# A minibinder against a Williamsia anti-sigma factor

The starting design is a 64-residue minibinder that lays two helices and their connecting loop against a largely helical surface of an anti-sigma factor from Williamsia.

Target sequence: MAAAGDVDRASEQHHVPAQVSVAASLPNLAVIRSVVESVLLTEDFSIADVSDVVLGVDEIATQIITRSRETDTVGCSLLAVPAGVAVEVRGVLRSASTLSTDGFGWHVVQTVADSVTIDVAGVAPDREVLVRLAKTRSTATGIDRPPL

Starting binder: MSSDEKWTIQEPVKVFLEIAEKYGLRGRKAKRALDDFEIDIELSKDENGEIVAESLLERVERRL

Predicted starting complex, target first:
């Protein structure tokens, strides 16, 4: 590898966040989905990993949007590192609403991700929600890839 | 013990993920399929709340 500047740039890429924020409306999920997919593909995640993360984020963001006001926003931040990806999905829960963690969709999220956590903060009516999804990279390095 | 004539789905998440893999469902198609599968689960439950496999799989196949 290259000059010292390239090493610094590679180290910086391990910590560079990507993020998107949209109005809390179901049609806007397409924007979130596209950003997540594009980031993960750029970072050389497998198609299977991309599909799993996108499905998880799609379910999480759907739940937040349907529990938000249309004047609220929903946001997604990604941090890709060699070991995997961490995704934070943020929004506002109106009144006393809560995410549905006993439903089929949430169980799918928990199955495709390595971990999912929910943090709710603040006081009514402006309670903020943050859902963290993490997935370990399952690239070919551990399956078909010859030793480096 | 129980009759072998009734086959029920005990792990519907696993069944969904196997179907998604089989048909290469990704992106919004995967999300749509997830939402449809949840509906089909409810429509396939018997009076005891058990998911009747033949009913579920027939409904899913009809969509595909």
């Amino acid at each position: 590898m290259a000059a010292a500047g390239d090493v610094d740039r590679a180290s910086e890429q391990h910590h560079v966040p990507a993020q998107v924020s949209v109005a809390a409306s179901l049609p806007n999920l397409a924007v979130i989905r596209s950003v997540v997919e594009s980031v993960l593909l750029t970072e050389d995640f497998s198609i299977a990993d991309v599909s799993d993360v996108v499905l998880g984020v799609d379910e999480i963001a759907t739940q937040i949007i349907t529990r938000s006001r249309e004047t609220d926003t929903v946001g997604c931040s990604l941090l890709a590192v060699p070991a995997g990806v961490a995704v934070e999905v943020r929004g506002v829960l109106r009144s006393a609403s809560t995410l549905s963690t006993d439903g089929f969709g949430w169980h799918v999220v928990q199955t495709v991700a390595d971990s999912v956590t929910i943090d709710v903060a603040g006081v009514a009516p402006d309670r903020e929600v943050l859902v963290r999804l993490a997935k370990t990279r399952s690239t070919a390095t551990g399956i078909d890839r010859p030793p480096l | 013990m129980s009759s072998d004539e009734k086959w029920t789905i005990q792990e519907p998440v696993k069944v969904f993920l196997e179907i998604a893999e089989k048909y290469g469902l990704r992106g919004r198609k995967a999300k749509r399929a997830l939402d449809d599968f949840e509906i089909d689960i409810e429509l396939s439950k018997d009076e005891n709340g058990e998911i009747v496999a033949e009913s579920l799989l027939e409904r899913v196949e009809r969509r595909l």

Both binder helices gather around the target's F104 and V108, while the second also meets the target's acidic D58 and E59. All structures and binding effects here come from computation, not measurement. Each variant is compared with the parent, the best design so far, and all mutations are in the binder.

## The patch around target F104

Binder E38 lies against target F104, while binder R32 has no consistent partner. R32Q/E38D would impair recognition of the target. True?

Prediction: True, recognition would be greatly impaired. No reliable binding arrangement emerges, and neither mutation can be blamed individually.

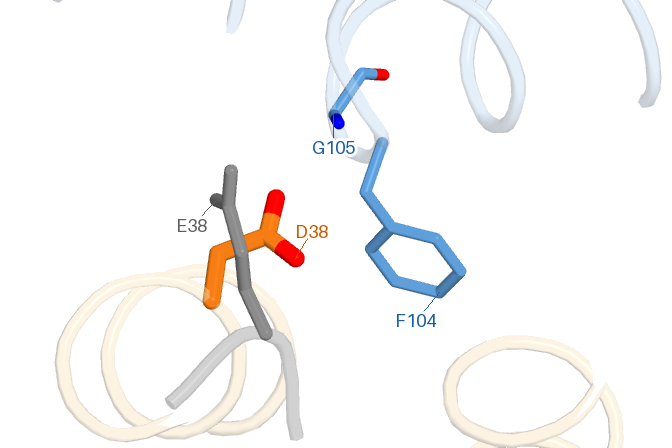
E38D is shown beside target F104 and G105, with the old side chain gray, the new one orange and target residues blue. The close-ups each come from a single predicted structure, whose polar contacts are dashed; the text follows the consensus of the predictions, so the two can differ.

Does E38M, changing only that neighbor of target F104, confer improved recognition?

Prediction: No, recognition worsens sharply, and the binder's placement becomes uncertain. Although methionine often suits aromatic rings, this position may prefer an acidic group.

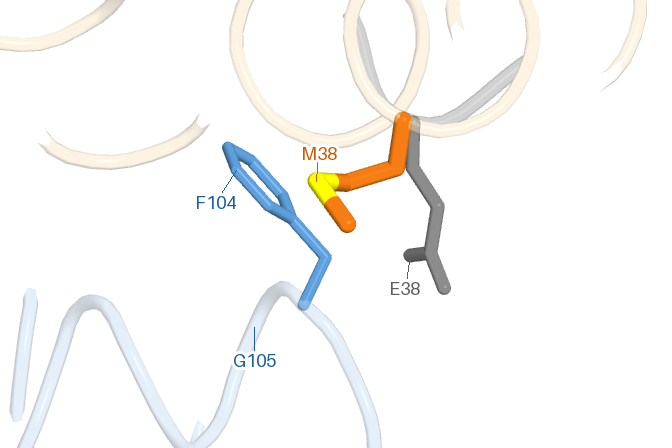
E38M is shown with target F104 and G105.

Binder F16 rests on target F104 and V108. What would you expect F16V to do to the strength of binding, if anything?

Prediction: Probably weaken it greatly. The complex is poorly defined, perhaps because valine cannot fill the space the ring occupies.

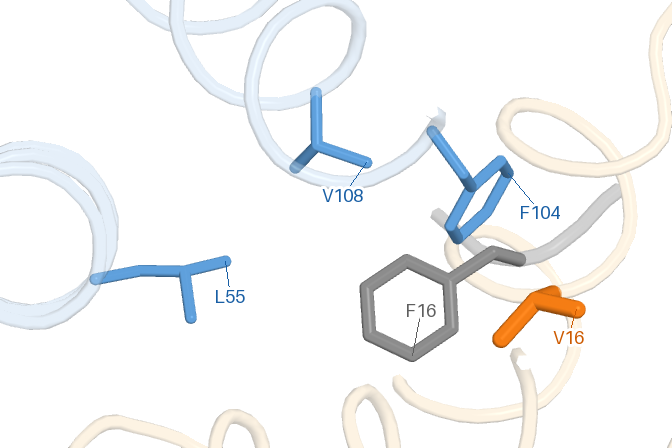
F16V is shown with target L55, F104 and V108.

Binder V13 nestles among target F104, H107, V108 and T111, and binder E38 also meets F104. True or false: V13S/E38D makes this a weaker binder.

Prediction: True, it becomes much weaker, with no dependable fit. Polar serine may be a poor match for this niche, though its effect is not isolated.

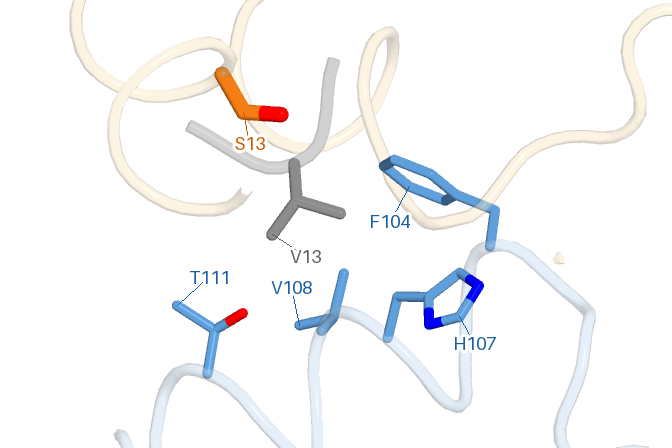
V13S is shown with target F104, H107, V108 and T111.

Binder L17 touches target T111 and V112, and binder E38 touches target F104. Explain what L17I/E38F does to binding.

Prediction: It severely impairs binding, leaving the new contacts unclear. Isoleucine's branching near the backbone, a bulky ring replacing the acid, or both could be responsible.

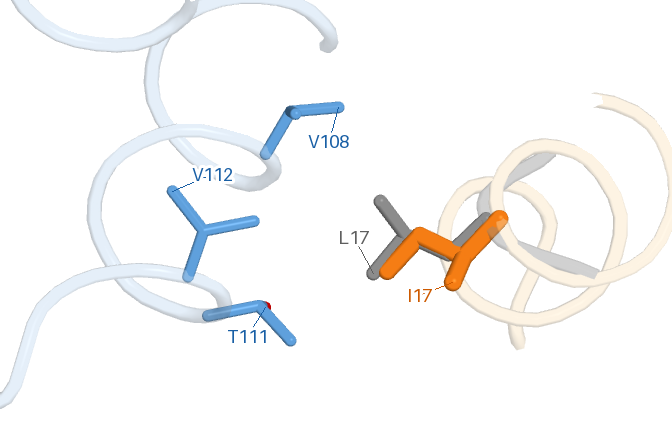
L17I is shown with target V108, T111 and V112.

V13F enlarges the binder side chain lying among target F104, H107, V108 and T111. Afterward, how well does this binder bind?

Prediction: Probably far less well than before. It finds no convincing position, plausibly because phenylalanine overfills a space suited to valine.

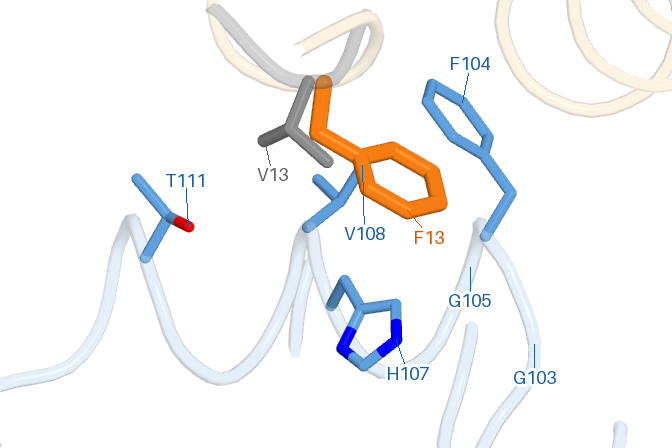
V13F is shown with target F104, H107, V108 and T111.

Binder V13 and E38 reach target F104 from different helices. V13T/E38R would impair recognition. True?

Prediction: True, recognition would suffer badly, with no clear docking. Threonine adds a hydroxyl to a valine-like shape and arginine reverses a charge, so either might disturb the patch.

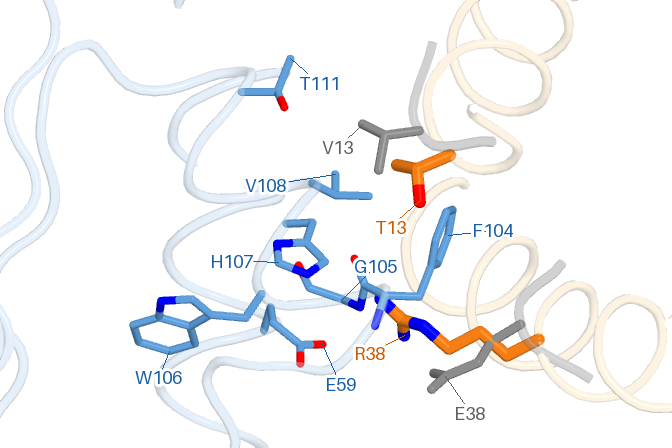
V13T/E38R is shown with target E59, F104, H107 and V108.

## The binder loop and flanking helices

Binder G27, in the loop, only grazes target R33, V54 and D58. Does G27Y confer improved recognition?

Prediction: No, recognition worsens greatly, and no trustworthy contacts emerge. The loop may need glycine's backbone freedom, or there may be no room for a ring.

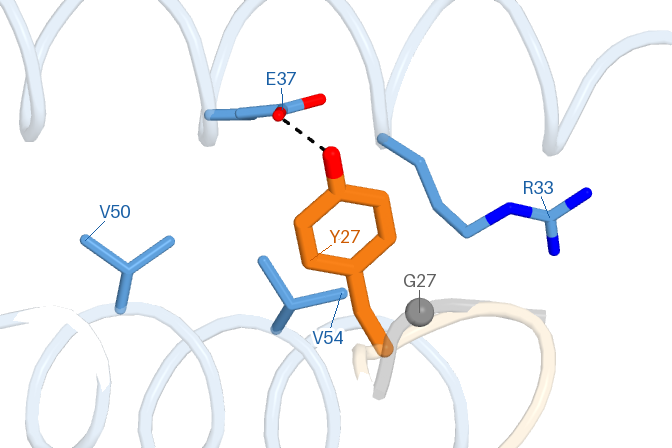
G27Y is shown with target R33, E37, V50 and V54.

Binder K31 lies along target D58, E59 and T62, forming a salt bridge with E59. What would you expect K31N to do to binding strength?

Prediction: Probably weaken it substantially. The binding arrangement becomes doubtful, likely because short, neutral asparagine cannot replace the salt bridge.

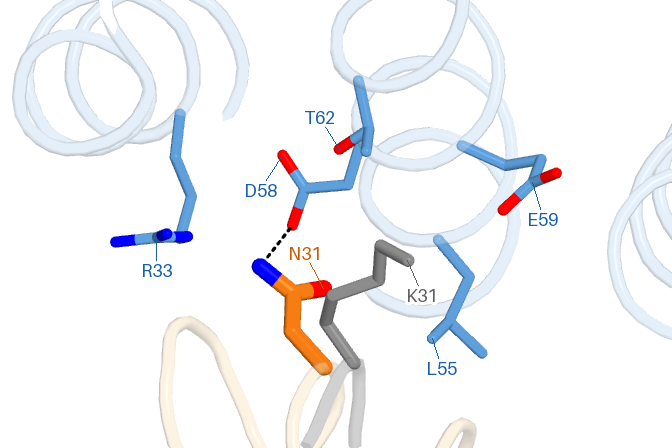
K31N is shown with target D58, E59 and T62.

Binder L34 contacts target L55, F104, G105 and V108, and binder E38 adjoins F104. True or false: L34F/E38K makes this a weaker binder.

Prediction: True, it becomes far weaker and cannot be placed reliably. Crowding by the ring and charge reversal are both plausible causes.

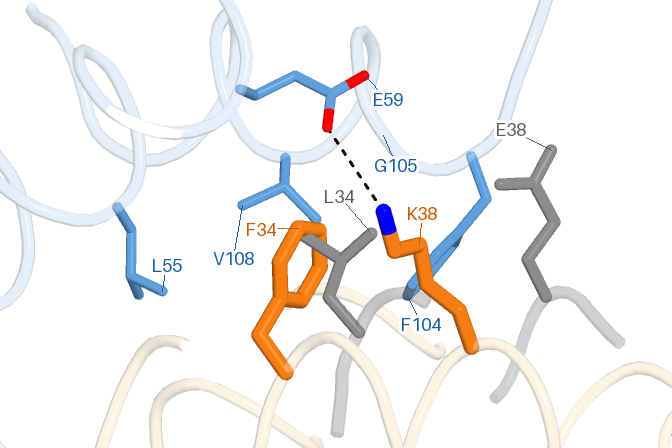
L34F/E38K is shown with target L55, E59, F104 and V108.

Binder F16 meets target F104 and V108, while binder R26 meets target I47 and S51. Explain what F16V/R26Q does to binding.

Prediction: It strongly impairs binding, and the interface is unresolved. F16V fares similarly alone, so this says little about R26Q except that it offers no rescue.

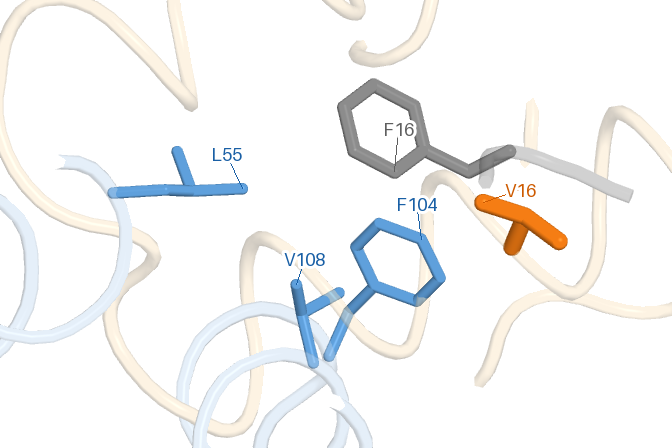
F16V is shown beside target L55, F104 and V108.

K31L replaces the binder lysine that pairs with target E59. Afterward, how well does this binder bind?

Prediction: Probably much less well, with no settled orientation. Polar and nonpolar neutral replacements both lose here, suggesting that lysine's charge and reach matter.

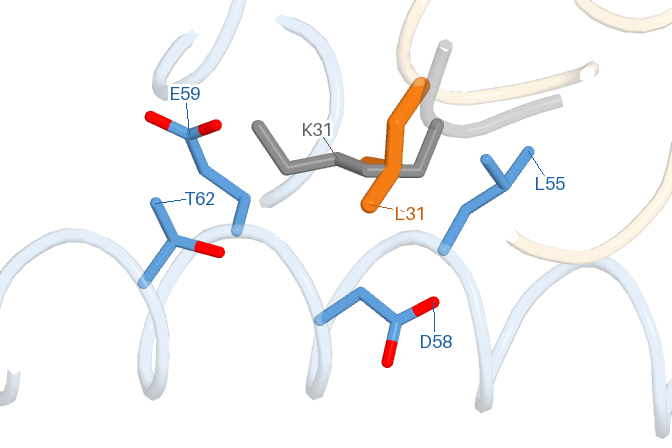
K31L is shown with target L55, D58, E59 and T62.

## Along the first binder helix

Binder P12 sits within the first helix, against target F104. P12S would impair recognition. True?

Prediction: Not true; recognition would improve greatly, and this variant becomes the parent. S12 only brushes target F104, but binder I9 gains contacts with target F104 and H107, and binder Q10 with H107. Proline lacks the backbone hydrogen a helix uses for bonding, so removing it may let the preceding turn settle against the target.

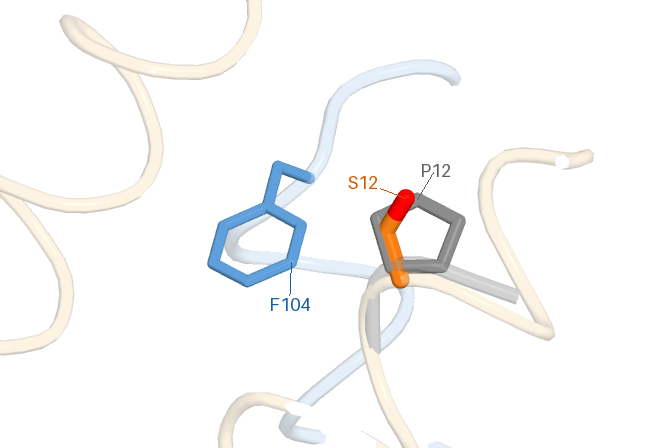
P12S is shown with target F104.

Binder V13 contacts target F104, H107, V108 and T111, whereas binder E21 makes no lasting contact. Does V13L/E21K confer improved recognition?

Prediction: No, recognition worsens markedly, with no credible docking. Leucine may be too large, echoing V13F, but the charge reversal could also contribute.

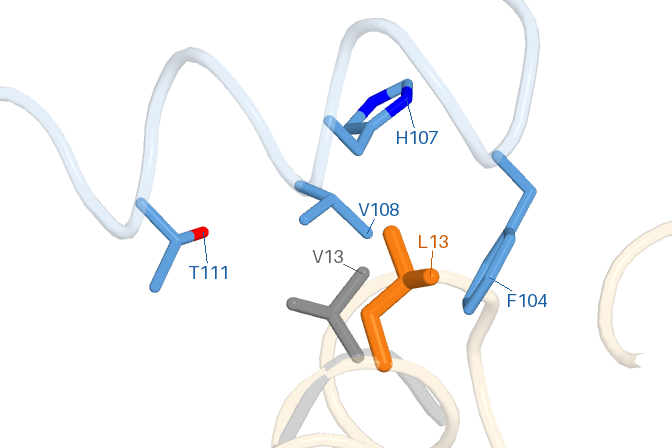
V13L is shown with target F104, H107, V108 and T111.

## The second binder helix and the periphery

Binder E21 has no regular partner, and binder A30 just skims target L55. What would you expect E21S/A30D to do to binding strength?

Prediction: Probably weaken it greatly, leaving the fit uncertain. Aspartate beside a nonpolar leucine may be costly, and serine may loosen the first helix; the two effects cannot be separated.

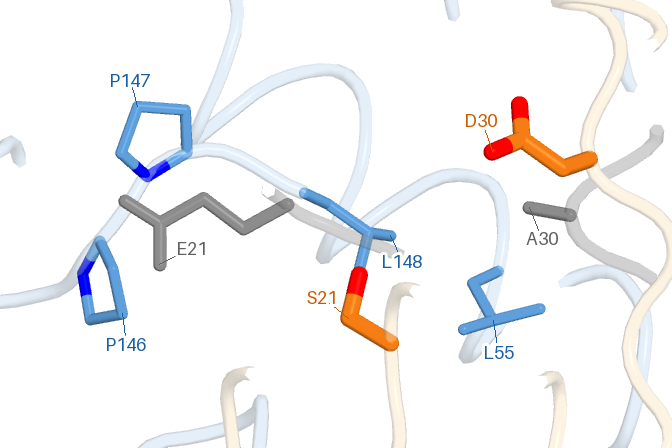
E21S/A30D is shown with target L55, P146, P147 and L148.

Binder M1 has no stable contact with the target, and binder E38 leans on target F104. True or false: M1V/E38D makes this a weaker binder.

Prediction: False, it becomes a stronger binder, and both mutations join P12S in the parent. V1 remains unengaged, D38 still meets target F104, and binder K31 regains close contact with target E59. The shorter acid may help the second helix settle, but neither mutation can claim the credit alone. The earlier losing variants containing E38D have different accompanying mutations and retain P12, so context appears to matter.

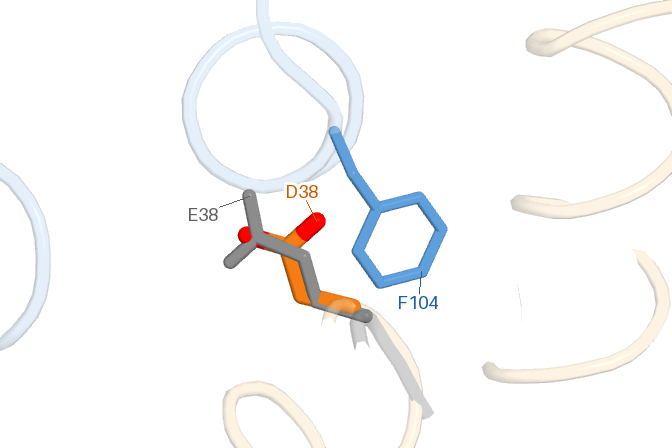
E38D is shown with target F104.

In this parent, binder R26 rests on target I47 and hydrogen-bonds to target S51. Explain what R26K does to binding.

Prediction: It leaves binding essentially unchanged, and the parent keeps R26. Lysine makes only glancing contact with both target residues, suggesting that the hydrogen bond contributes little.

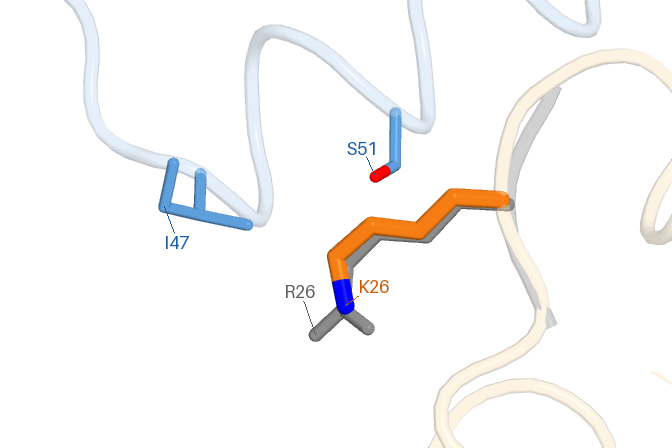
R26K is shown with target I47 and S51.

## The whole interface

The best design carries M1V/P12S/E38D. It is predicted to bind far better than the starting design, with a confidently modelled interface.

Final binder: VSSDEKWTIQESVKVFLEIAEKYGLRGRKAKRALDDFDIDIELSKDENGEIVAESLLERVERRL

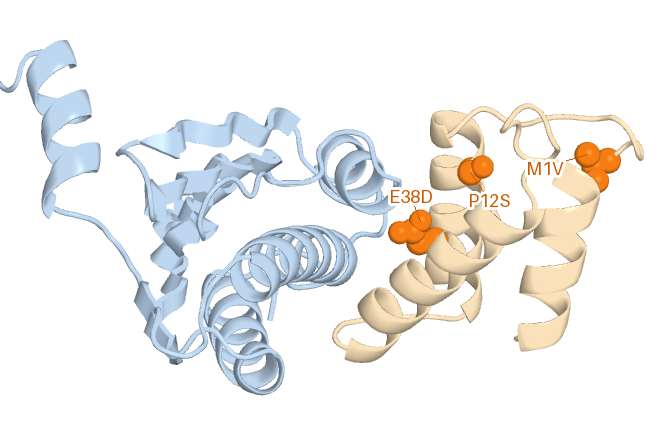
The final complex shows the target in pale blue and the binder in pale orange, with side chains that differ from the start as orange spheres.

The predictions favor a nonpolar cradle for target F104, built from binder I9, V13, F16, L34, F37 and I41, with binder L17 extending it to target T111 and V112. On the binder, they favor compact valine at 13, an aromatic ring at 16, glycine at 27 and lysine at 31 to pair with target E59. Serine in place of proline at binder position 12 gives the clearest predicted gain. Binder position 38 is acidic in every favored design, while 26 accepts arginine or lysine.

The predictions argue against resizing binder F16 to valine, placing rings at 13 or 27, neutralizing K31 or putting methionine at 38. A polar residue at binder position 13, an acid at 30 and extra bulk at 34 also look unfavorable, though that evidence comes only from paired mutations.